Antibody substitutions against a Jonquetella copper chaperone

The target is a copper chaperone from Jonquetella, possibly a single domain of it.

Target sequence: MGKRVYDVPDMHCEHCKKKIAAALKAAGAGFFGCKVSLEERTVTVSKDEIDVPKVLADTGYTATLRQA

Starting antibody Fv, numbered sequentially along each chain: VH: EVQLVESGGGLVQPGGSLRLSCAASGYVSSYLYNHWVRQAPGKGLEWVARVRPSSGATSYNQKFKGRFTLSVDNSKNTAYLQMNSLRAEDTAVYYCARPDGVWWGQGTLVTVSS VL: DIQMTQSPSSLSASVGDRVTITCRSSQSLYDSDFGNFLHWYQQKPGKAPKLLIYTASKLQSGVPSRFSGSGSGTDFTLTISSLQPEDFATYFCSQTFTDALTFGQGTKVEIK

This is the structural model for those sequences.
Amino acid sequence: MGKRVYDVPDMHCEHCKKKIAAALKAAGAGFFGCKVSLEERTVTVSKDEIDVPKVLADTGYTATLRQA
Amino acid sequence: EVQLVESGGGLVQPGGSLRLSCAASGYVSSYLYNHWVRQAPGKGLEWVARVRPSSGATSYNQKFKGRFTLSVDNSKNTAYLQMNSLRAEDTAVYYCARPDGVWWGQGTLVTVSS
Amino acid sequence: DIQMTQSPSSLSASVGDRVTITCRSSQSLYDSDFGNFLHWYQQKPGKAPKLLIYTASKLQSGVPSRFSGSGSGTDFTLTISSLQPEDFATYFCSQTFTDALTFGQGTKVEIK
């Protein structure tokens, strides 16, 4: 299963991180294979079928897939 | 909190068919895999298959060689395991587990016997 | 296919004993972002498995602190620091690195 990294520049605080993490878990990204990094301003997921940009947009954040 | 309930088990003769159900009583994202795992009496846990309800995507243990088929009914928050051409060695308790073993149902017993 | 091998297959122990169970995978379960895709379950007769430890070392909510997990890559250990009467059960390791939920054969912990 391929990992995907998304940049989330609007994630500025621990509250933001917790809100994003909760939304991703509810959408199925968060069990065993979801990493939210405030320091890097990123979300990394192990499942390639999760629509991170949509989940975060519904939560109020912009997520952009990082190109390799 | 999610509760999973398996049903559809019972006594069936060799060569017969049975459809098992796994219903969730709570919110579970349709992106999370629904796994089926079985356990023969006194034996270990054997993975059968998984389905992602949102897409219908499946993966199967090759041991079952197309005898078992998964499907979903998202309107009922229910996954199904269709088992055909049953053999005595298919006798087991069948569990559903979601997403990847965090929640388990109570299991449903399938007995394949003449 | 990943194979999971537990040792021992069974053991007898007394209340208060320290118990260790090992699990070895045929390939690494480690990921630099997520840690190890290795989990431990407890199963009592007639009951479904219950998650104890996830990602090798993290304790599931509601699980007593006498349970701990360690290891990385291919070699993992479940430890019960002081065995209690309710801990007599069968224990399984499992991997979620691949599509399949592959389980070890189980370790039955019996009262001596």

All structures and binding outcomes here are predictions from computer modelling, not measurements.

Trial 1. Heavy S29 touches target A27, heavy V102 lies against target F31 and F32, and heavy A57 has no steady contact. Light F34 spans target K3, G33 to K35 and T44 to S46. Is any binding benefit predicted from heavy S29R, A57G and V102I with light F34I?

Result: None; the set is a predicted liability, and the complex cannot be modelled confidently. Isoleucine may cover less surface than the flat F34 ring, though any of the substitutions could contribute.

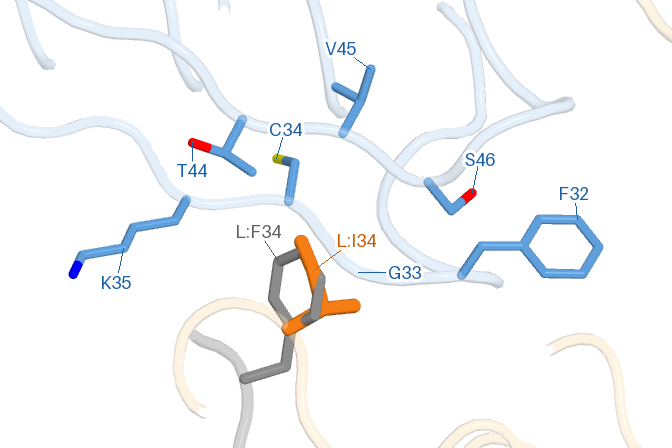
Light F34I near target G33 to K35 and T44 to S46, with the old side chain gray, the new one orange and target residues blue. These views use one predicted model apiece and draw its polar contacts as dashes; the description keeps to bonds found in a majority of the models.

Trial 2. Heavy R52 rests on target E49, and heavy V102 on target F31 and F32. Do heavy R52Y and V102M make a better predicted binder than the baseline?

Result: No, they are on par. The antibody shifts: Y52 hydrogen-bonds to the backbone of target E49 and D51, and heavy R50 forms a salt bridge with E49. M102 keeps only F31, while light H39 and Y54 leave F32. Gains and losses seem to cancel.

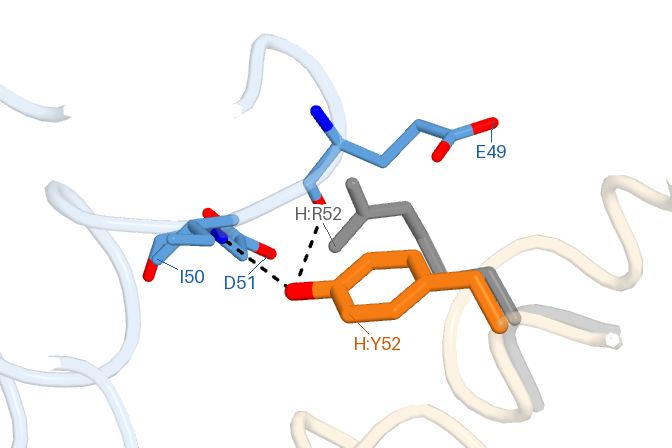
Heavy R52Y near target E49, I50 and D51, with the old binder laid onto the new pose.

Trial 3. Light D31 forms a salt bridge with target K3, which light F34 also touches. Heavy V102 meets both target phenylalanines, and heavy S55 has no steady partner. Is predicted binding preserved, improved or reduced by heavy S55L and V102I with light D31K and F34M?

Result: Reduced, with no reliable pose. A lysine facing K3 could repel it, and the F34 ring is again missing.

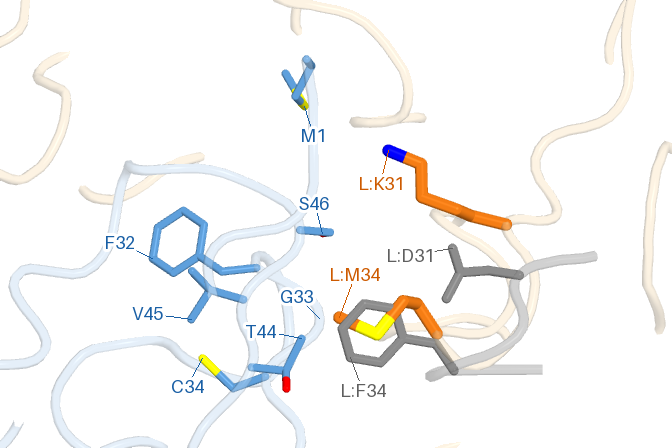
Light F34M and D31K near target M1, F32 to C34 and T44 to S46.

Trial 4. In the first heavy-chain loop, Y31 touches target I50, while V28 makes no steady contact. Do heavy V28T and Y31K give better predicted affinity than the baseline?

Result: Yes, better predicted affinity, and this becomes the baseline. Neither new residue steadily touches the target, so the contacts do not explain the gain.

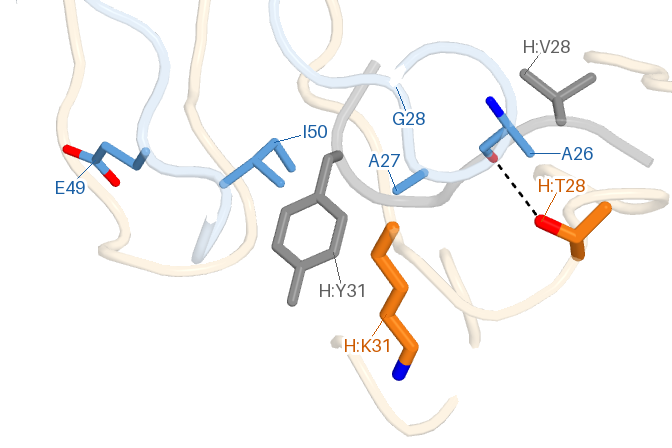
Heavy Y31K and V28T near target A26 to G28, E49 and I50.

Trial 5. Light S32 grazes target K3, and light F97 lies against target M1. Are light S32T and F97I expected to make the antibody stick better?

Result: No, predicted binding stays roughly where it was, and the baseline stands. T32 still grazes K3, I97 only brushes M1, and light F37 gains contact with target F32. The ring against M1 appears dispensable.

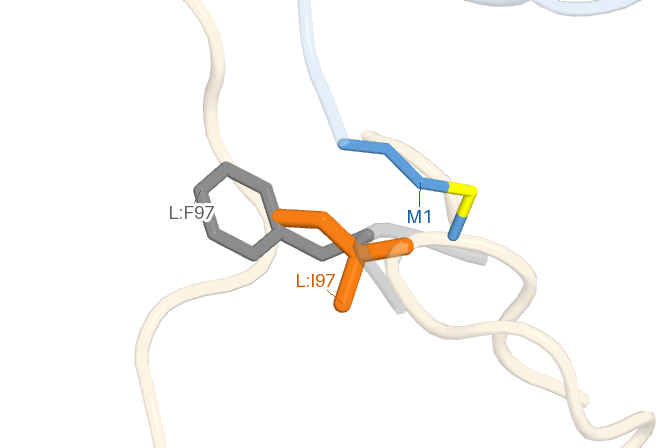
Light F97I beside target M1.

Trial 6. Light D33 forms salt bridges with target K3 and K35, while heavy A57 has no steady contact. Can heavy A57S and light D33T be introduced without an expected loss of binding?

Result: Yes, predicted binding holds steady, though the pair is not kept. S57 gains no partner, while T33 hydrogen-bonds to K3 and rests against K35. A neutral polar group apparently serves about as well as the charge.

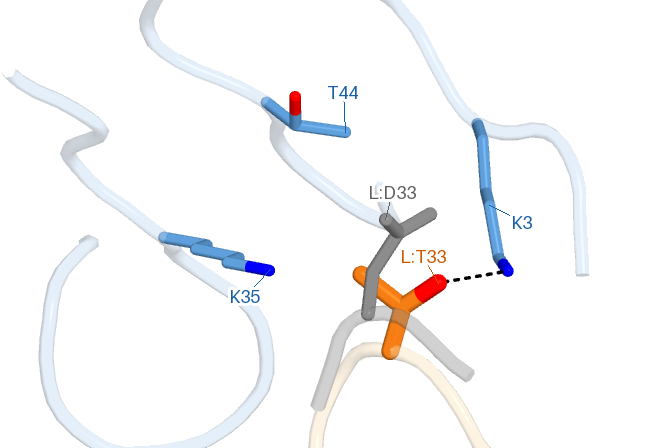
Light D33T near target K3, K35 and T44.

Trial 7. Heavy S54 hydrogen-bonds to target E49, and light Y54, in the framework, touches target F32. Light D33 and F34 both meet target K3 and K35. Is any benefit predicted from heavy S54A with light D33S, F34R and Y54F?

Result: None; the set is a large predicted liability, and no dependable pose emerges. Trading a broad ring for a positive charge between two target lysines is a plausible cause, as is losing the serine's hydrogen bond.

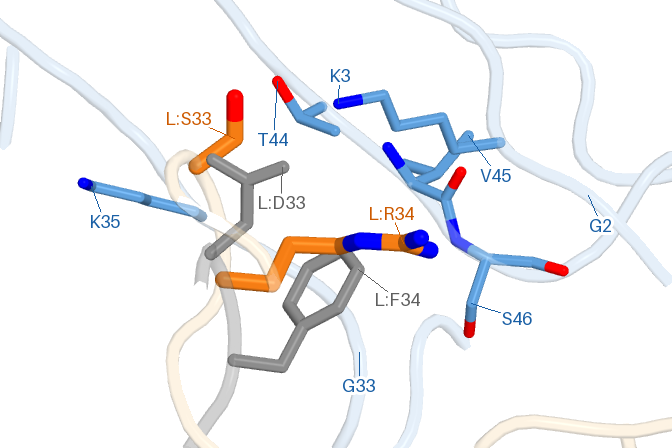
Light F34R and D33S near target K3, K35 and T44 to S46.

Trial 8. Light D31 pairs with target K3, and light H39 touches target F32. Do light D31L and H39Y make a better predicted binder than the baseline?

Result: No, a poorer one, whose placement is uncertain. Leucine cannot form the salt bridge, and the larger tyrosine may crowd F32.

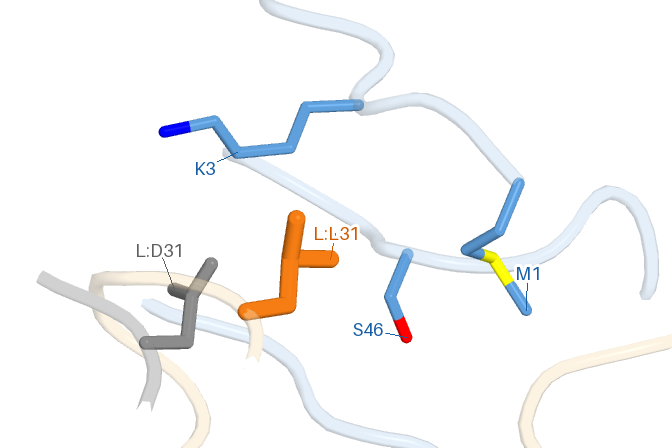
Light D31L near target M1, K3 and S46.

Trial 9. Light H39 sits against target F32, and light F97 against target M1. Is predicted binding preserved, improved or reduced by light H39Y and F97Y?

Result: Reduced, again without a trustworthy pose. H39Y is shared with trial 8, which casts suspicion on it, although it is never tested alone.

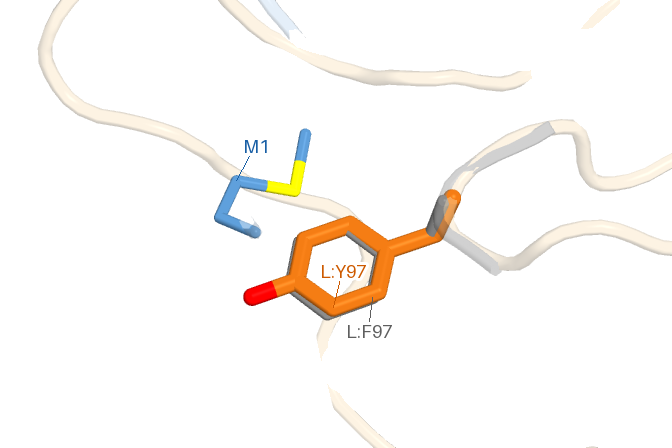
Light F97Y beside target M1, with the variant laid onto the earlier design's pose.

Trial 10. In the third heavy-chain loop, D100 touches target F32 and P99 has no steady contact. Light D33 pairs with target K3 and K35, while light Q60 lacks a steady partner. Do heavy P99A and D100Y with light D33T and Q60Y give better predicted affinity?

Result: Yes, far better predicted affinity, and all four enter the baseline. Heavy A99 meets target G28, heavy Y100 spans F32, K47 and E49, and light Y60 reaches F31. Light T33 hydrogen-bonds to K3, while light D31 loses its salt bridge. The tyrosines probably help by covering the exposed target phenylalanines, but their separate effects are unknown.

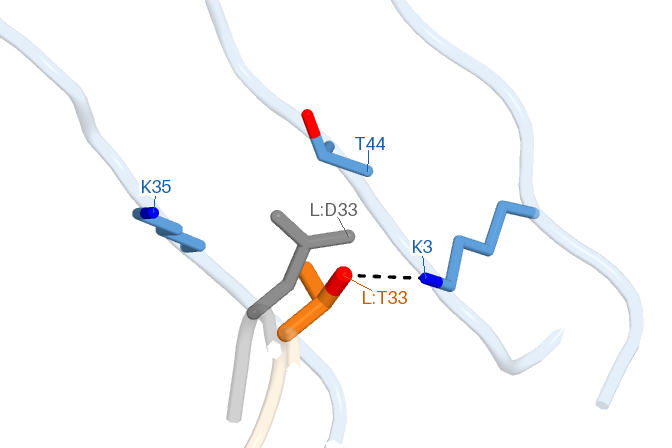
Light D33T near target K3, K35 and T44.

Trial 11. Heavy N34 has no steady contact, and light F97 rests on target M1. Are heavy N34V and light F97N expected to make the antibody stick better?

Result: Yes, predicted binding improves, and both join the baseline. N97 makes a backbone hydrogen bond with target K47. V34 still has no steady contact, but nearby heavy L32 and Y33 move from target E49 to D48. Either the new bond or this resettling could account for the gain.

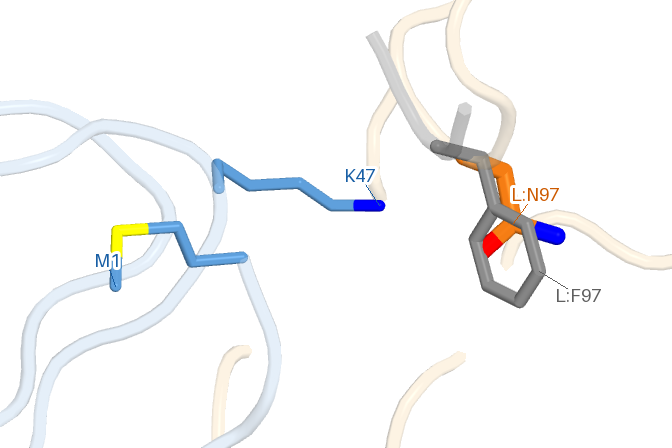
Light F97N near target M1 and K47.

Trial 12. Heavy W103 covers target A27 and G28. Light F37, H39 and Y54 surround target F32, with F37 also reaching G33 and K47, and Y54 reaching F31. Can heavy W103M with light F37E, H39I and Y54V be introduced without an expected loss?

Result: No, predicted binding drops sharply and the pose is unresolved. Removing four aromatic side chains probably dismantles the packing around F32 and its neighbours.

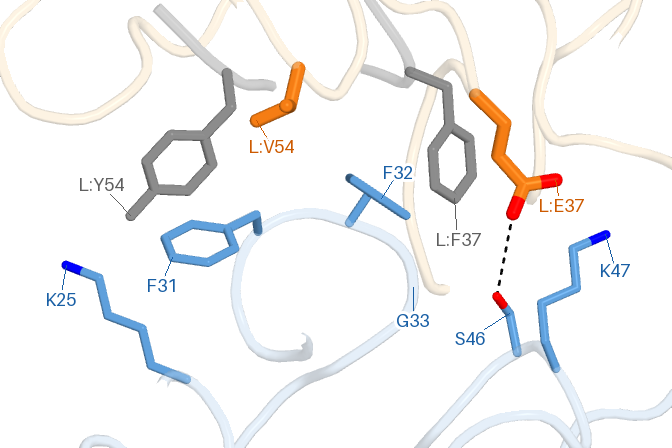
Light F37E and Y54V near target F31, F32, G33 and K47.

Trial 13. Heavy L32 lies against target D48, and light T55 against target F32. Is any benefit predicted from heavy L32N and light T55Q?

Result: None; the pair is a large predicted liability. N32 hydrogen-bonds to target E49, Q55 only skims G30 and G33, and heavy Y33 loses its hold on D48. New polar contacts, including a salt bridge from heavy K31 to D48, apparently cannot replace the lost packing.

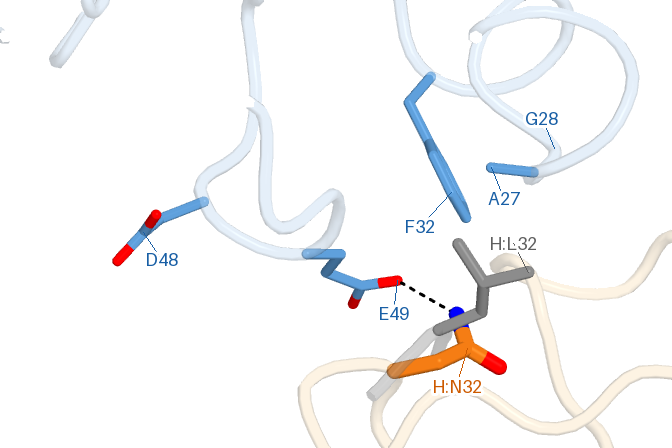
Heavy L32N near target G28, F32, D48 and E49.

Trial 14. Heavy L32 touches target D48, and heavy R52 touches M1 and pairs with E49. Light Y60 meets target F31, while light T96 touches F32 and makes a backbone hydrogen bond with K47. Do heavy L32S and R52K with light Y60F and T96D make a better predicted binder?

Result: No, a far poorer one, with no convincing pose. Serine offers less packing than leucine, and aspartate may be costly to bury beside F32.

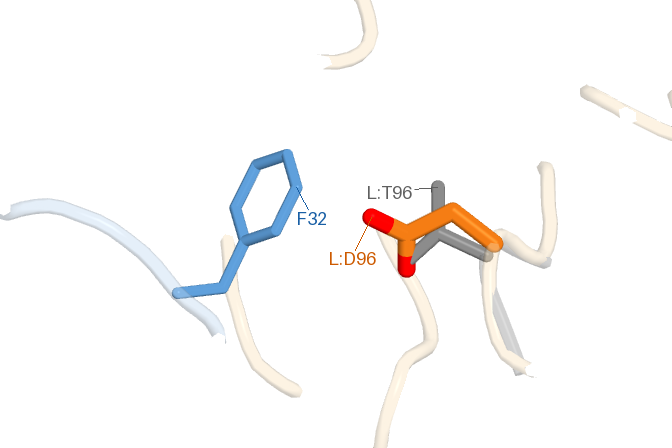
Light T96D beside target F32, with the variant laid onto the earlier design's pose.

Trial 15. Heavy L32 contacts target D48, and light F37 contacts target F32, G33 and K47. Is predicted binding preserved, improved or reduced by heavy L32Q and light F37Y?

Result: Greatly reduced. Heavy Q32 and Y33 slide to target E49, while Y37 hydrogen-bonds to S46 and gives up the old contacts. The added hydroxyl may draw the ring away from F32.

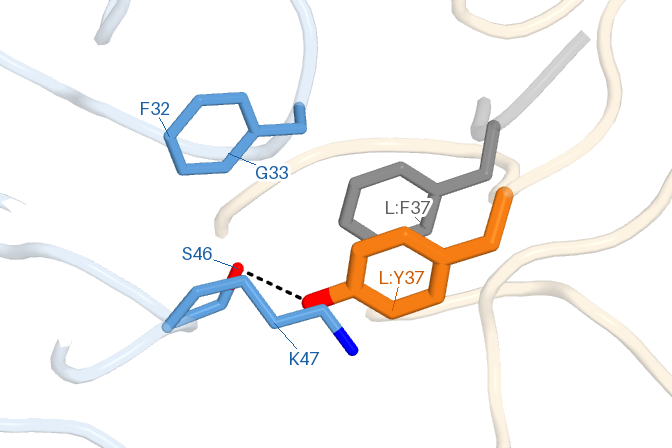
Light F37Y near target F32, G33, S46 and K47.

Trial 16. Heavy A99 and W103 both touch target G28, and W103 also covers A27 at the helix end. Do heavy A99G and W103M give better predicted affinity?

Result: No, much poorer predicted affinity. G99 just brushes target F32, M103 has no steady contact, and heavy L32 and Y33 leave D48. The smaller residues likely leave the helix end uncovered.

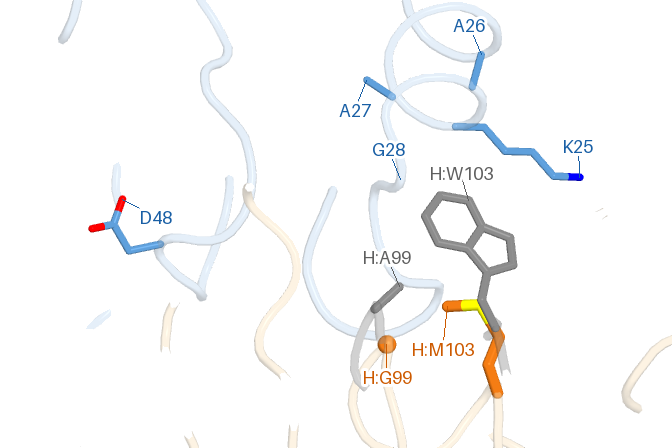
Heavy W103M and A99G near target K25 to G28 and D48.

Trial 17. Heavy Y100 lies against target F32, K47 and D48 and hydrogen-bonds to the K47 backbone. Light Y54 touches target F31 and F32. Are heavy Y100H and light Y54Q expected to make the antibody stick better?

Result: No, predicted binding is far worse, and the model finds no reliable placement. Histidine may be too short to reach the backbone, and glutamine offers the phenylalanines no ring.

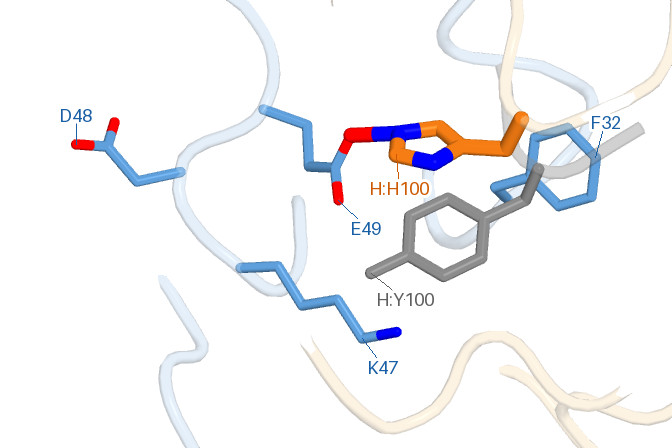
Heavy Y100H near target F32, K47, D48 and E49.

Trial 18. Heavy Y33 touches target M1 and D48, making a backbone hydrogen bond with the latter. Light F37 meets target F32, G33 and K47. Can heavy Y33L and light F37Y be introduced without an expected loss?

Result: No, predicted binding falls steeply. L33 only grazes target E49, and Y37 again leaves F32 and bonds to S46. Both substitutions give up packing, so either could be responsible.

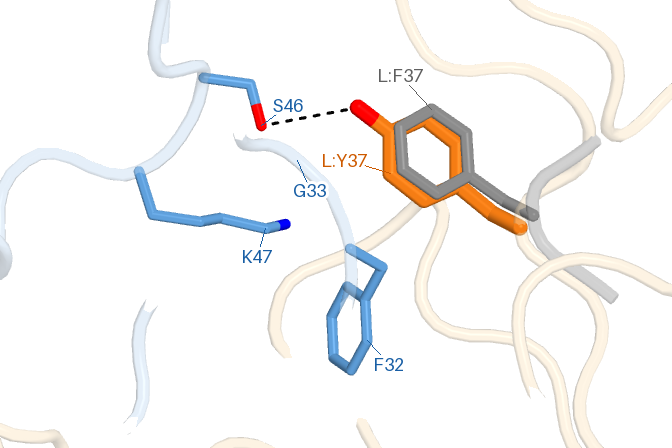
Light F37Y near target F32, G33, S46 and K47.

The best design comes from trial 11 and is predicted to bind far better than the start. It carries heavy V28T, Y31K, N34V, P99A and D100Y with light D33T, Q60Y and F97N.

Final sequence: VH: EVQLVESGGGLVQPGGSLRLSCAASGYTSSKLYVHWVRQAPGKGLEWVARVRPSSGATSYNQKFKGRFTLSVDNSKNTAYLQMNSLRAEDTAVYYCARAYGVWWGQGTLVTVSS VL: DIQMTQSPSSLSASVGDRVTITCRSSQSLYDSTFGNFLHWYQQKPGKAPKLLIYTASKLYSGVPSRFSGSGSGTDFTLTISSLQPEDFATYFCSQTNTDALTFGQGTKVEIK

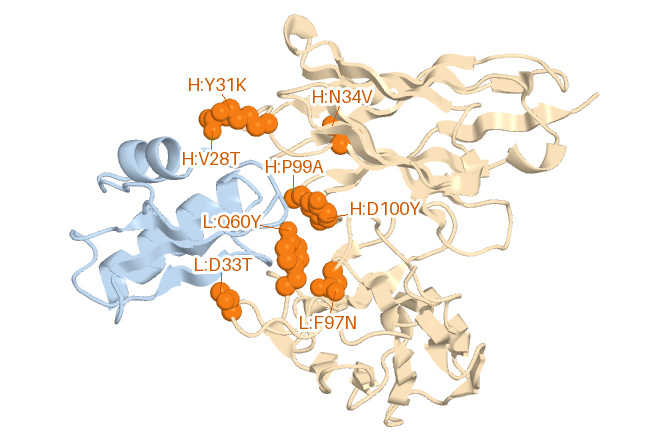
The whole final complex, with the target pale blue, the binder pale orange and side chains that differ from the start as orange spheres.

Because substitutions come in groups, preferences at individual positions are inferences. The predictions favor a largely aromatic, nonpolar enclosure for target F31 and F32, built from heavy Y100 and V102 with light F37, H39, Y54 and Y60. They also favor broad rings at light F34, over the target's strands, and heavy W103, over the helix end alongside the small heavy A99.

Along target K47 to E49, the models favor packing by heavy L32 and Y33, with backbone hydrogen bonds involving heavy Y33 and Y100 and light T96 and N97. Heavy R52 and S54 supply polar partners for E49, and a neutral threonine at light 33 suffices for target K3.

The predictions argue against polar replacements for heavy L32, tyrosine at light 37 or 39, new positive charge near target K3 and K35, and loss of the central rings. Added salt bridges appear to be poor compensation for lost packing on this target.